Biochemist: The target is the Thoeris protein ThsB, a TIR-like domain-containing protein from Flavobacterium, with this sequence: MNIFVSYTTRNNEVTKNSLINFSNKINSFGKIFVDLIDNNSVDKQARIINELETTHLLILIKSQSTLNSDWVKFELDCAEKLNIPVIEFDITEIDALSQKEIEIKINTYCK

The starting binder is a nanobody, numbered sequentially along its chain: DVQLQASGGGSVQAGGSLRLSCVASQNISDFVYMGWYRQVPGSQRERVALISDSFTNYAGSVEGRFTISRDNAKNSIYLQMNNLKPEDSAVYYCRALLSRPYWGQGTQVTVSS

In silico complex, binder last:
């Protein structure tokens, strides 16, 4: 299963360390794409677009700045039109929840 | 089946302008996004510009010189290419994403120094 993690780093609300920790907690579900971690491409924007086109699940990490990101809005619009399921986590959840609690939430939405 | 017809290519001198058009066989509001790609022989197709209802995006090499736009009533997207450089010479392809990607034929752009 290809999982795309959508987020914004505006105002330091979502950090690289939080994303690394979250990605490690969910990697049992399949292949995880986090732009800040996984994107070493020469054309980084093209990589994001290609990964989104092959995505089976989008995980949105919500923060106060989420609605101000044009990229997050684009990713959500694509998910809607491609019928990709979207699971939302608040930024406080990804730091506070255990791996097991995160897995339960994902399994509840995907099943 | 989606059909895309690209046109507007041609030859210009460096510093010139061209406008590409792509007409879709259905309402373009149904697509996730549309865009322009280009290909030089021996290379893979590269993204030039994308457009959707809420989003436009450009490759860094064309930003500030090219403008993508759309006209839903004509089921068309356009690429206004200004200040053309020899490096912009390529076959330009229209692409639309629905459940899968669809490609137009292509239109040759040639920029001479």
């Amino acid at each position: 299963m290809n999982i795309f993690v959508s987020y914004t780093t505006r105002n330091n609300e979502v950090t690289k360390n939080s994303l690394i920790n979250f990605s490690n907690k969910i990697n049992s579900f399949g292949k995880i794409f986090v732009d800040l971690i996984d994107n070493n491409s020469v054309d980084k924007q093209a990589r994001i677009i290609n990964e989104l086109e092959t995505t089976h699940l989008l995980i949105l990490i919500k923060s106060q700045s989420t609605l101000n990101s044009d990229w997050v809005k684009f990713e959500l619009d694509c998910a809607e039109k491609l019928n990709i399921p979207v699971i939302e986590f608040d930024i406080t959840e990804i730091d506070a929840l255990s791996q097991k609690e995160i897995e339960i939430k994902i399994n509840t939405y995907c099943k | 089946d989606v059909q895309l017809q690209a046109s507007g290519g041609g030859s210009v001198q460096a510093g010139g302008s061209l406008r590409l058009s792509c007409v879709a066989s259905q309402n373009i509001s149904d697509f996730v996004y549309m865009g322009w790609y280009r290909q030089v022989p021996g290379s893979q197709r590269e993204r030039v510009a994308l457009i959707s209802d809420s989003f436009t995006n450009y490759a860094g090499s064309v930003e500030g010189r090219f403008t993508i736009s759309r006209d839903n009533a004509k089921n068309s997207i356009y690429l206004q290419m200004n200040n053309l450089k020899p490096e912009d010479s390529a076959v330009y392809y229209c692409r639309a994403l629905l459940s899968r990607p669809y490609w137009g034929q292509g239109t040759q752009v040639t920029v001479s120094s």

Structural biologist: Every structure and effect on binding here is a prediction, presumably a reasonable guess, and none is a measurement.

Biochemist: Explain what proline in place of Leu50, together with tyrosine in place of Arg95, does to the nanobody's binding.

Structural biologist: The pair is predicted to impair it. The binder's Leu50, in CDR2, rests against the target's Ile49, and its Arg95, in CDR3, forms a salt bridge with the target's Glu53. With both replaced, no reliable binding arrangement emerges. Proline could distort the backbone and tyrosine lacks the charge, but this design cannot separate their effects. The starting sequence remains the parent, the best design so far, on which each new one is built.

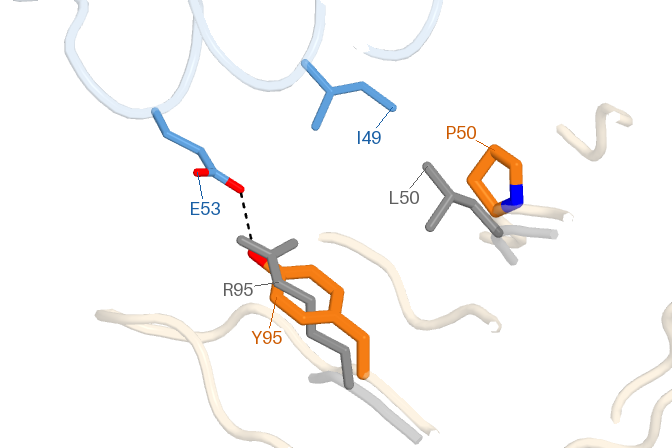
Proline in place of Leu50 and tyrosine in place of Arg95 near the target's Ile49 and Glu53, with old side chains gray, new ones orange and target residues blue. Each close-up shows one of several predicted models, with close polar atoms joined by dashes; the text follows the consensus of the predictions, so the two can differ.

Biochemist: Before I put alanine in place of Tyr33 on the order sheet, does it hurt binding?

Structural biologist: Yes, predicted binding suffers. In the parent, this CDR1 tyrosine lies against the target's Ile49, Phe74 and Cys78 and hydrogen-bonds to its Glu53. Alanine has neither a ring nor a polar group, which probably explains why the complex becomes uncertain. Tyr33 stays.

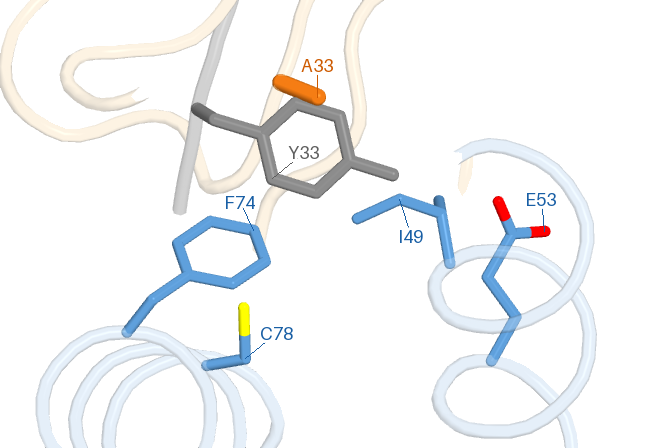
Alanine in place of Tyr33, with the target's Ile49, Glu53, Phe74 and Cys78.

Biochemist: Is tyrosine in place of Arg95, on its own, a gain-of-affinity mutation?

Structural biologist: No, it reduces predicted affinity. Even with Leu50 intact, the nanobody has no dependable placement, so this mutation is harmful without the proline. I infer that the target's Glu53 needs its positively charged partner. The parent keeps arginine.

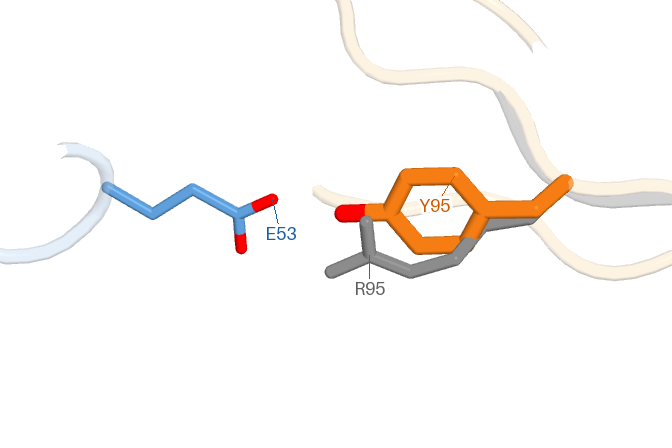
Tyrosine in place of Arg95, laid onto the parent's pose beside the target's Glu53.

Biochemist: What does isoleucine in place of Ser52 do to binding?

Structural biologist: It weakens predicted binding. The small CDR2 serine only grazes the target's Phe74, and with isoleucine the docking becomes doubtful. A hydrophobic group might suit that aromatic neighbor, but a bulky, branched one probably lacks room. The mutation is dropped.

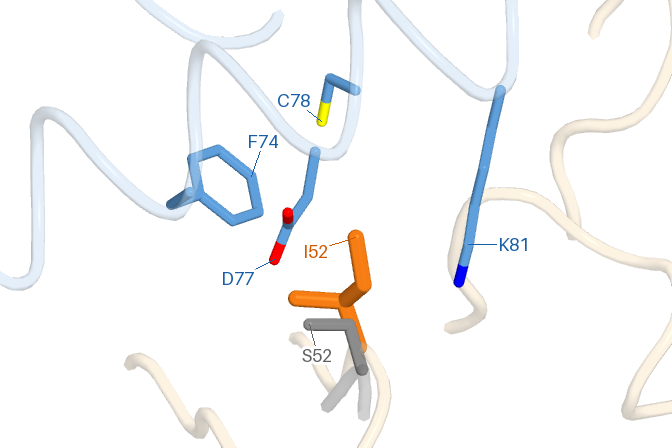
Isoleucine in place of Ser52, with the target's Phe74, Asp77, Cys78 and Lys81.

Biochemist: Would ordering phenylalanine in place of Tyr33 cost me any binding?

Structural biologist: Yes, binding is expected to suffer. Phenylalanine retains the ring but lacks the hydroxyl that hydrogen-bonds to the target's Glu53, and no trustworthy complex results. That suggests a ring alone is insufficient at this position. The parent is unchanged.

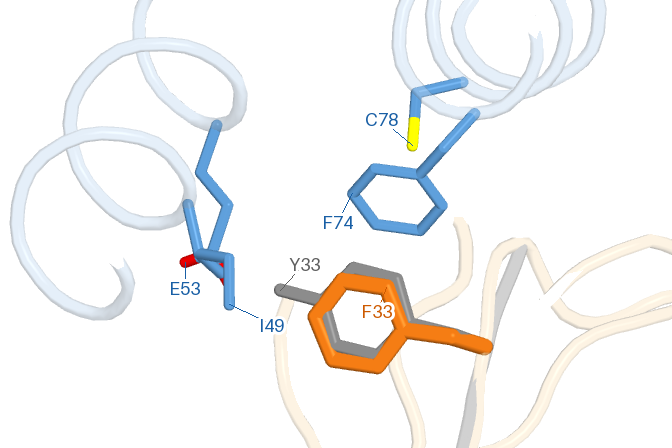
Phenylalanine in place of Tyr33, with the target's Ile49, Glu53, Phe74 and Cys78.

Biochemist: Does tyrosine in place of Phe55 raise affinity?

Structural biologist: No, computed affinity falls. The binder's Phe55, in CDR2, nestles against the target's Asp70, Trp71 and Phe74. With the added hydroxyl, the nanobody's position is unresolved. This largely aromatic patch may accommodate a polar tip poorly, so Phe55 stays.

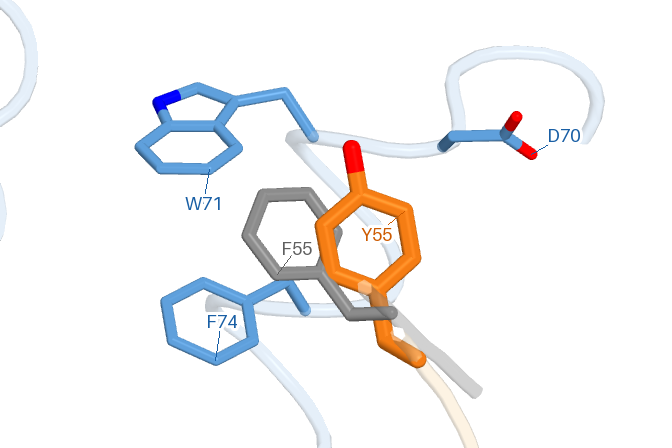
Tyrosine in place of Phe55, with the target's Asp70, Trp71 and Phe74.

Biochemist: Explain the effect of aspartate in place of Tyr33 combined with phenylalanine in place of Tyr58.

Structural biologist: Together they impair predicted binding, leaving no credible arrangement. Aspartate removes the ring and brings a negative charge toward the target's Glu53, while the binder's Tyr58, in CDR2, only brushes the target's Gln45. I suspect the aspartate, given the other results at that position, but neither mutation is isolated here. Neither is kept.

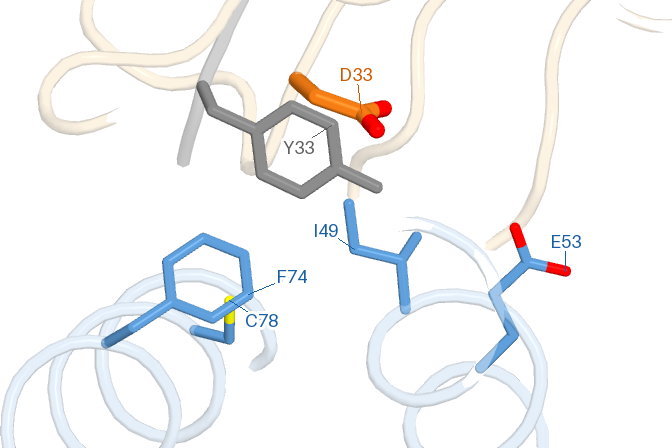
Aspartate in place of Tyr33, with the target's Ile49, Glu53, Phe74 and Cys78.

Biochemist: Before I order glutamate in place of Ser29, does it hurt binding?

Structural biologist: No, it is predicted to be essentially neutral. This CDR1 serine makes only glancing contact with the target's Lys81. Glutamate could in principle pair with that lysine, but it forms no lasting contact with the target. The parent keeps serine.

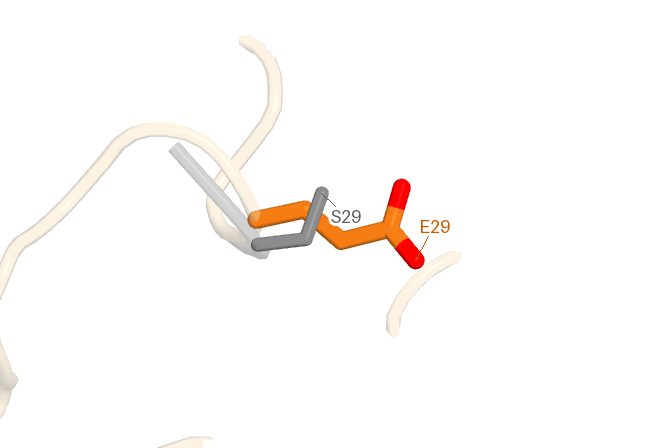
Glutamate in place of Ser29, with no target residue close enough to be drawn.

Biochemist: Do tyrosine in place of Phe55 and histidine in place of Asn57 together gain affinity?

Structural biologist: No, they lower predicted affinity. In the parent, Phe55 covers the target's aromatic patch and Asn57, also in CDR2, hydrogen-bonds to the target's Gln45. The double mutant cannot be placed with confidence. Tyrosine is already unfavorable alone, so we learn only that histidine fails to rescue it. Both are discarded.

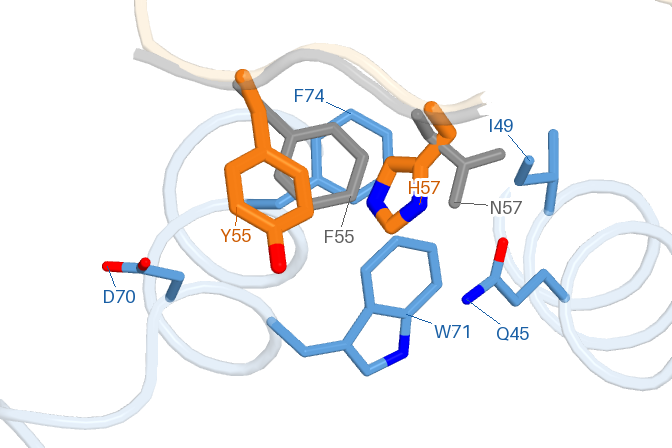
Tyrosine in place of Phe55 and histidine in place of Asn57, with the target's Gln45, Ile49, Asp70, Trp71 and Phe74.

Biochemist: What happens to binding with alanine in place of Ser52 and aspartate in place of Asn57?

Structural biologist: Predicted binding is enhanced. Alanine sits against the target's Phe74, which serine only skimmed, and the binder's Leu50 now reaches that ring too. Aspartate trades the hydrogen bond to the target's Gln45 for contact with its Trp71. A small nonpolar group may let CDR2 settle closer where isoleucine seems too large, though neither mutation can take sole credit. This design becomes the parent.

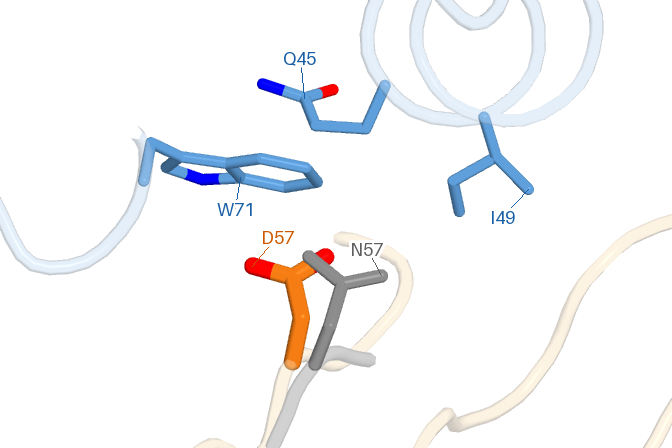
Aspartate in place of Asn57, with the target's Gln45, Ile49 and Trp71.

Biochemist: If phenylalanine in place of Leu97 goes on the order sheet, will binding suffer?

Structural biologist: No, it is predicted to help. Both side chains at this CDR3 position lean on the target's Glu53 and Leu82, and the binder's Tyr33 now presses against Glu53 as well as hydrogen-bonding to it. The broader ring plausibly fills the space better. The new parent carries Phe97 along with Ala52 and Asp57.

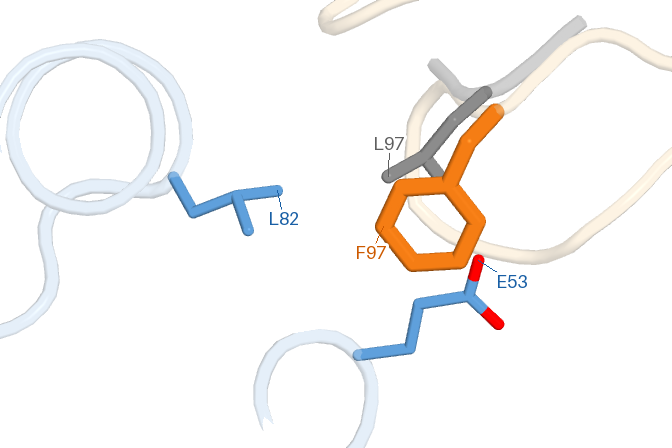
Phenylalanine in place of Leu97, with the target's Glu53 and Leu82.

Biochemist: Is phenylalanine in place of Leu98 a gain-of-affinity mutation?

Structural biologist: No, modelled affinity is about the same. Leucine and phenylalanine alike make only marginal contact with the target's Leu82. This CDR3 position seems too peripheral for extra bulk to matter, so Leu98 stays.

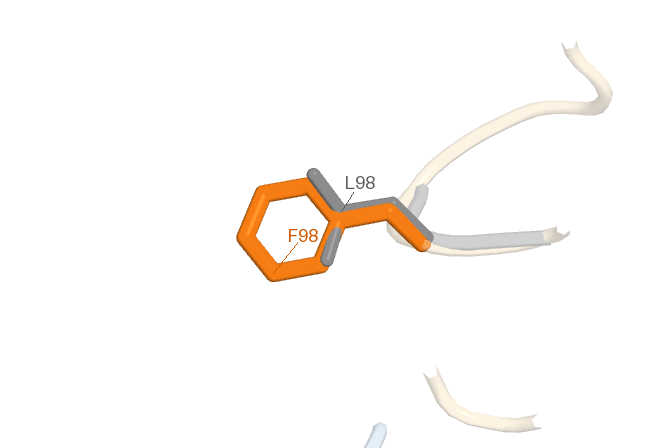
Phenylalanine in place of Leu98, with no target residue close enough to be drawn.

Biochemist: Explain what valine in place of Asp57 does to binding.

Structural biologist: It impairs predicted binding. Valine touches the target's Gln45 instead of its Trp71. The binder's framework Arg47 also gains a hydrogen bond to Gln45 while losing contact with the target's Ala46. The exchange appears unfavorable, perhaps because the Trp71 contact is worth more. Asp57 is retained.

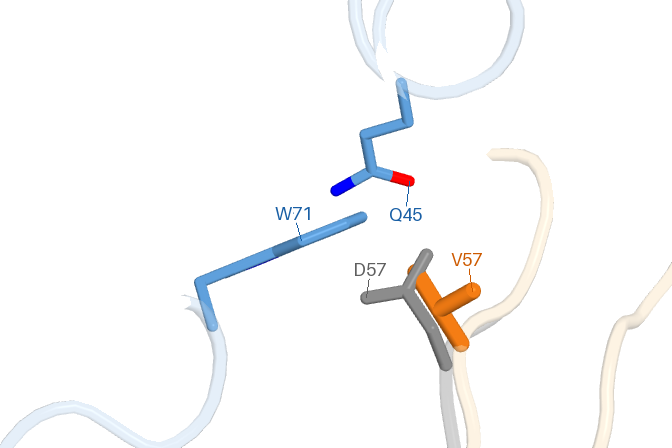
Valine in place of Asp57, with the target's Gln45 and Trp71.

Biochemist: Before I order glutamate in place of Asp57 with alanine in place of Phe97, do they hurt binding?

Structural biologist: Yes, predicted binding suffers badly, and no convincing complex remains. Glutamate lengthens the side chain that meets the target's Trp71, while alanine removes the ring lying against its Glu53 and Leu82. Either or both could be responsible, and the parent stands.

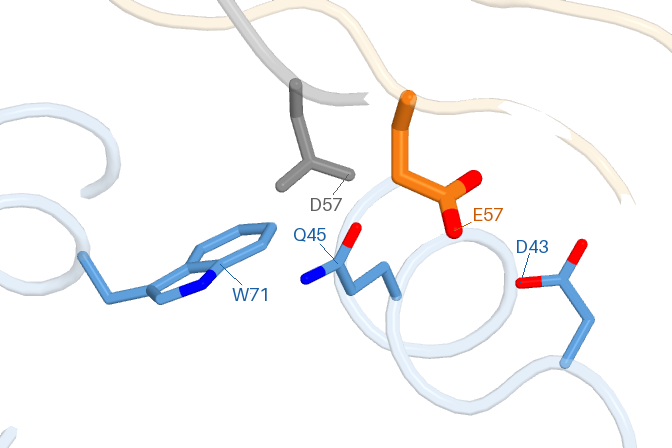
Glutamate in place of Asp57, with the target's Asp43, Gln45 and Trp71.

Biochemist: Does methionine in place of Phe55 improve affinity?

Structural biologist: No, expected affinity drops. Methionine still reaches the target's Trp71 and Phe74 but loses its Asp70. A new hydrogen bond from the binder's Ser54 to the target's Asp77 does not compensate. A flexible chain probably covers this patch less well than a flat ring, so Phe55 remains.

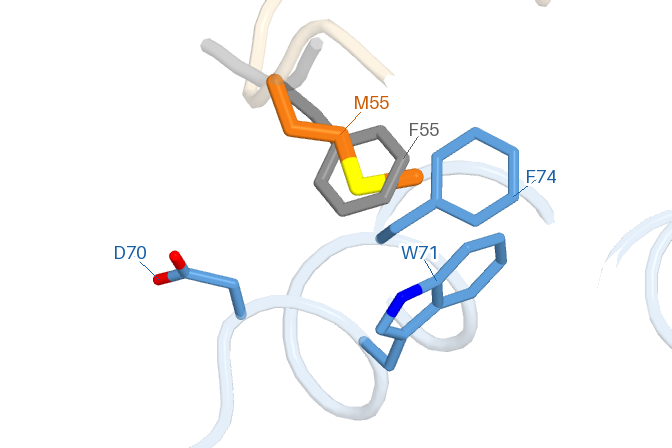
Methionine in place of Phe55, with the target's Asp70, Trp71 and Phe74.

Biochemist: What does tyrosine in place of Phe55 do in the current parent?

Structural biologist: It sharply impairs predicted binding. This time the complex is defined: tyrosine keeps the contacts with the target's Asp70, Trp71 and Phe74, and the binder's Ser54 gains a hydrogen bond to the target's Asp77. However, the binder's Asp57 loses contact with Trp71. The hydroxyl may nudge the loop, but the contacts do not fully explain so large a loss. Phenylalanine stays.

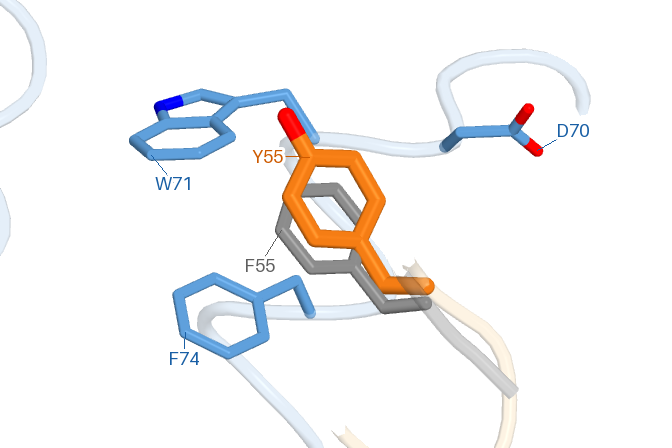
Tyrosine in place of Phe55, with the target's Asp70, Trp71 and Phe74.

Biochemist: Would I hurt binding by ordering histidine in place of Tyr33?

Structural biologist: No, it actually helps in the prediction. Histidine gives up tyrosine's snug contacts with the target's Ile49 and Glu53, but keeps the hydrogen bond to Glu53 and still lies against its Phe74. The binder's Ser29 also gains a backbone hydrogen bond to the target's Lys81. Unlike alanine, phenylalanine or aspartate, histidine offers both a ring and a hydrogen-bond donor, and its smaller size may let CDR1 seat better. This design becomes the parent.

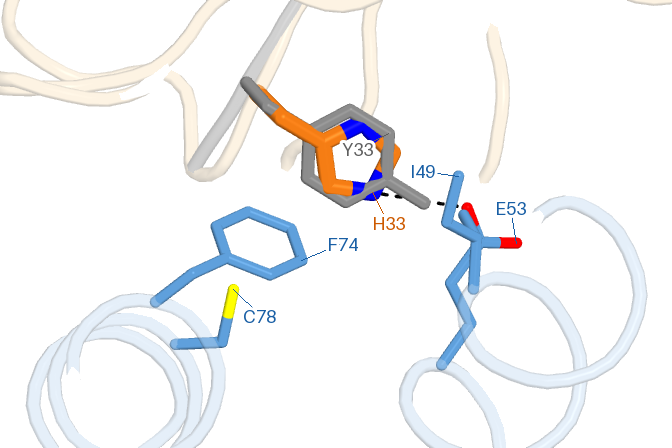
Histidine in place of Tyr33, with the target's Ile49, Glu53, Phe74 and Cys78.

Biochemist: Is serine in place of Arg95 a gain-of-affinity mutation?

Structural biologist: No, it greatly reduces predicted affinity. Serine is short and uncharged, so it cannot replace the salt bridge to the target's Glu53, and the binding arrangement becomes unreliable. As with tyrosine here, the missing charge is the likely cause. Arg95 is kept.

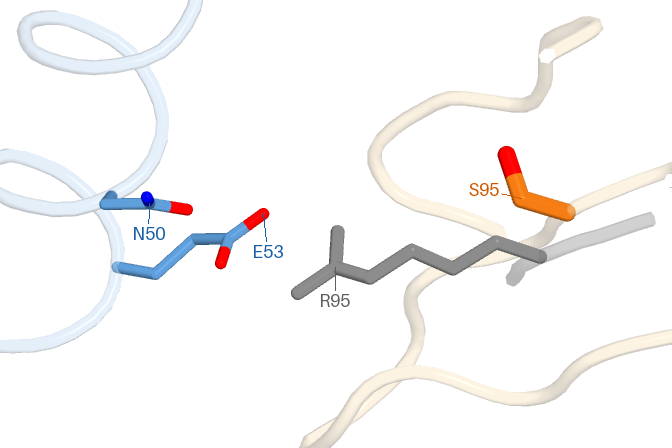
Serine in place of Arg95, with the target's Asn50 and Glu53.

Biochemist: Explain what tyrosine in place of the binder's Asp53 does to binding.

Structural biologist: It severely impairs predicted binding. This CDR2 aspartate forms a salt bridge with the target's Lys81, and with tyrosine the nanobody finds no well-defined position. Lost charge, added bulk or both may be responsible. The parent keeps aspartate.

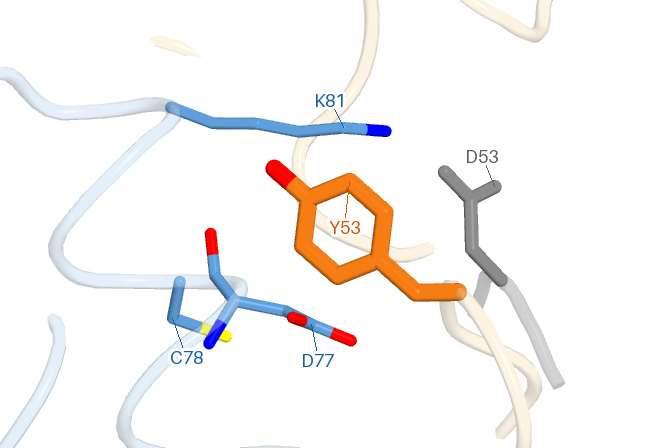
Tyrosine in place of Asp53, laid onto the parent's pose beside the target's Asp77, Cys78 and Lys81.

Biochemist: Which design is best overall?

Structural biologist: The one combining histidine in place of Tyr33, alanine in place of Ser52, aspartate in place of Asn57 and phenylalanine in place of Leu97. It is predicted to bind far better than the starting nanobody, with a confidently modelled interface. Its sequence is: DVQLQASGGGSVQAGGSLRLSCVASQNISDFVHMGWYRQVPGSQRERVALIADSFTDYAGSVEGRFTISRDNAKNSIYLQMNNLKPEDSAVYYCRAFLSRPYWGQGTQVTVSS

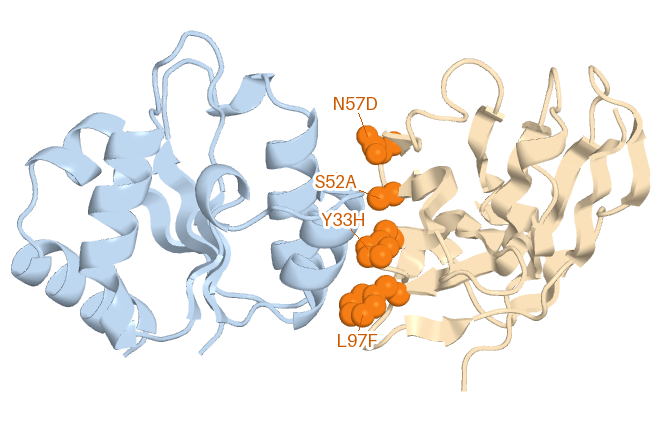
The whole final complex, with the target pale blue, the binder pale orange and side chains that differ from the start as orange spheres.

Biochemist: So what does this target want from a binder?

Structural biologist: The predictions favor charged partners for this mostly helical surface: the binder's Arg95 for the target's Glu53, and the binder's Asp53 for the target's Lys81, which also takes backbone hydrogen bonds from CDR1. The binder's Arg47 pairs with the target's Asp43, though no design tests that bridge. At binder position 33, they favor a compact ring able to hydrogen-bond to the target's Glu53.

They also favor close packing around the target's Trp71 and Phe74, supplied by the binder's Phe55, Leu50, Asp57 and a small Ala52, although the alanine and aspartate arrive only as a pair. The target's Leu82 is covered by the binder's Val32 and Phe97, with a ring preferred over leucine at 97.

On the binder, the predictions argue against removing the charges at 53 and 95, losing the ring or hydrogen bond at 33, crowding 52, putting valine at 57, or replacing Phe55 with tyrosine or methionine. The mutations at peripheral positions 29 and 98 make little predicted difference.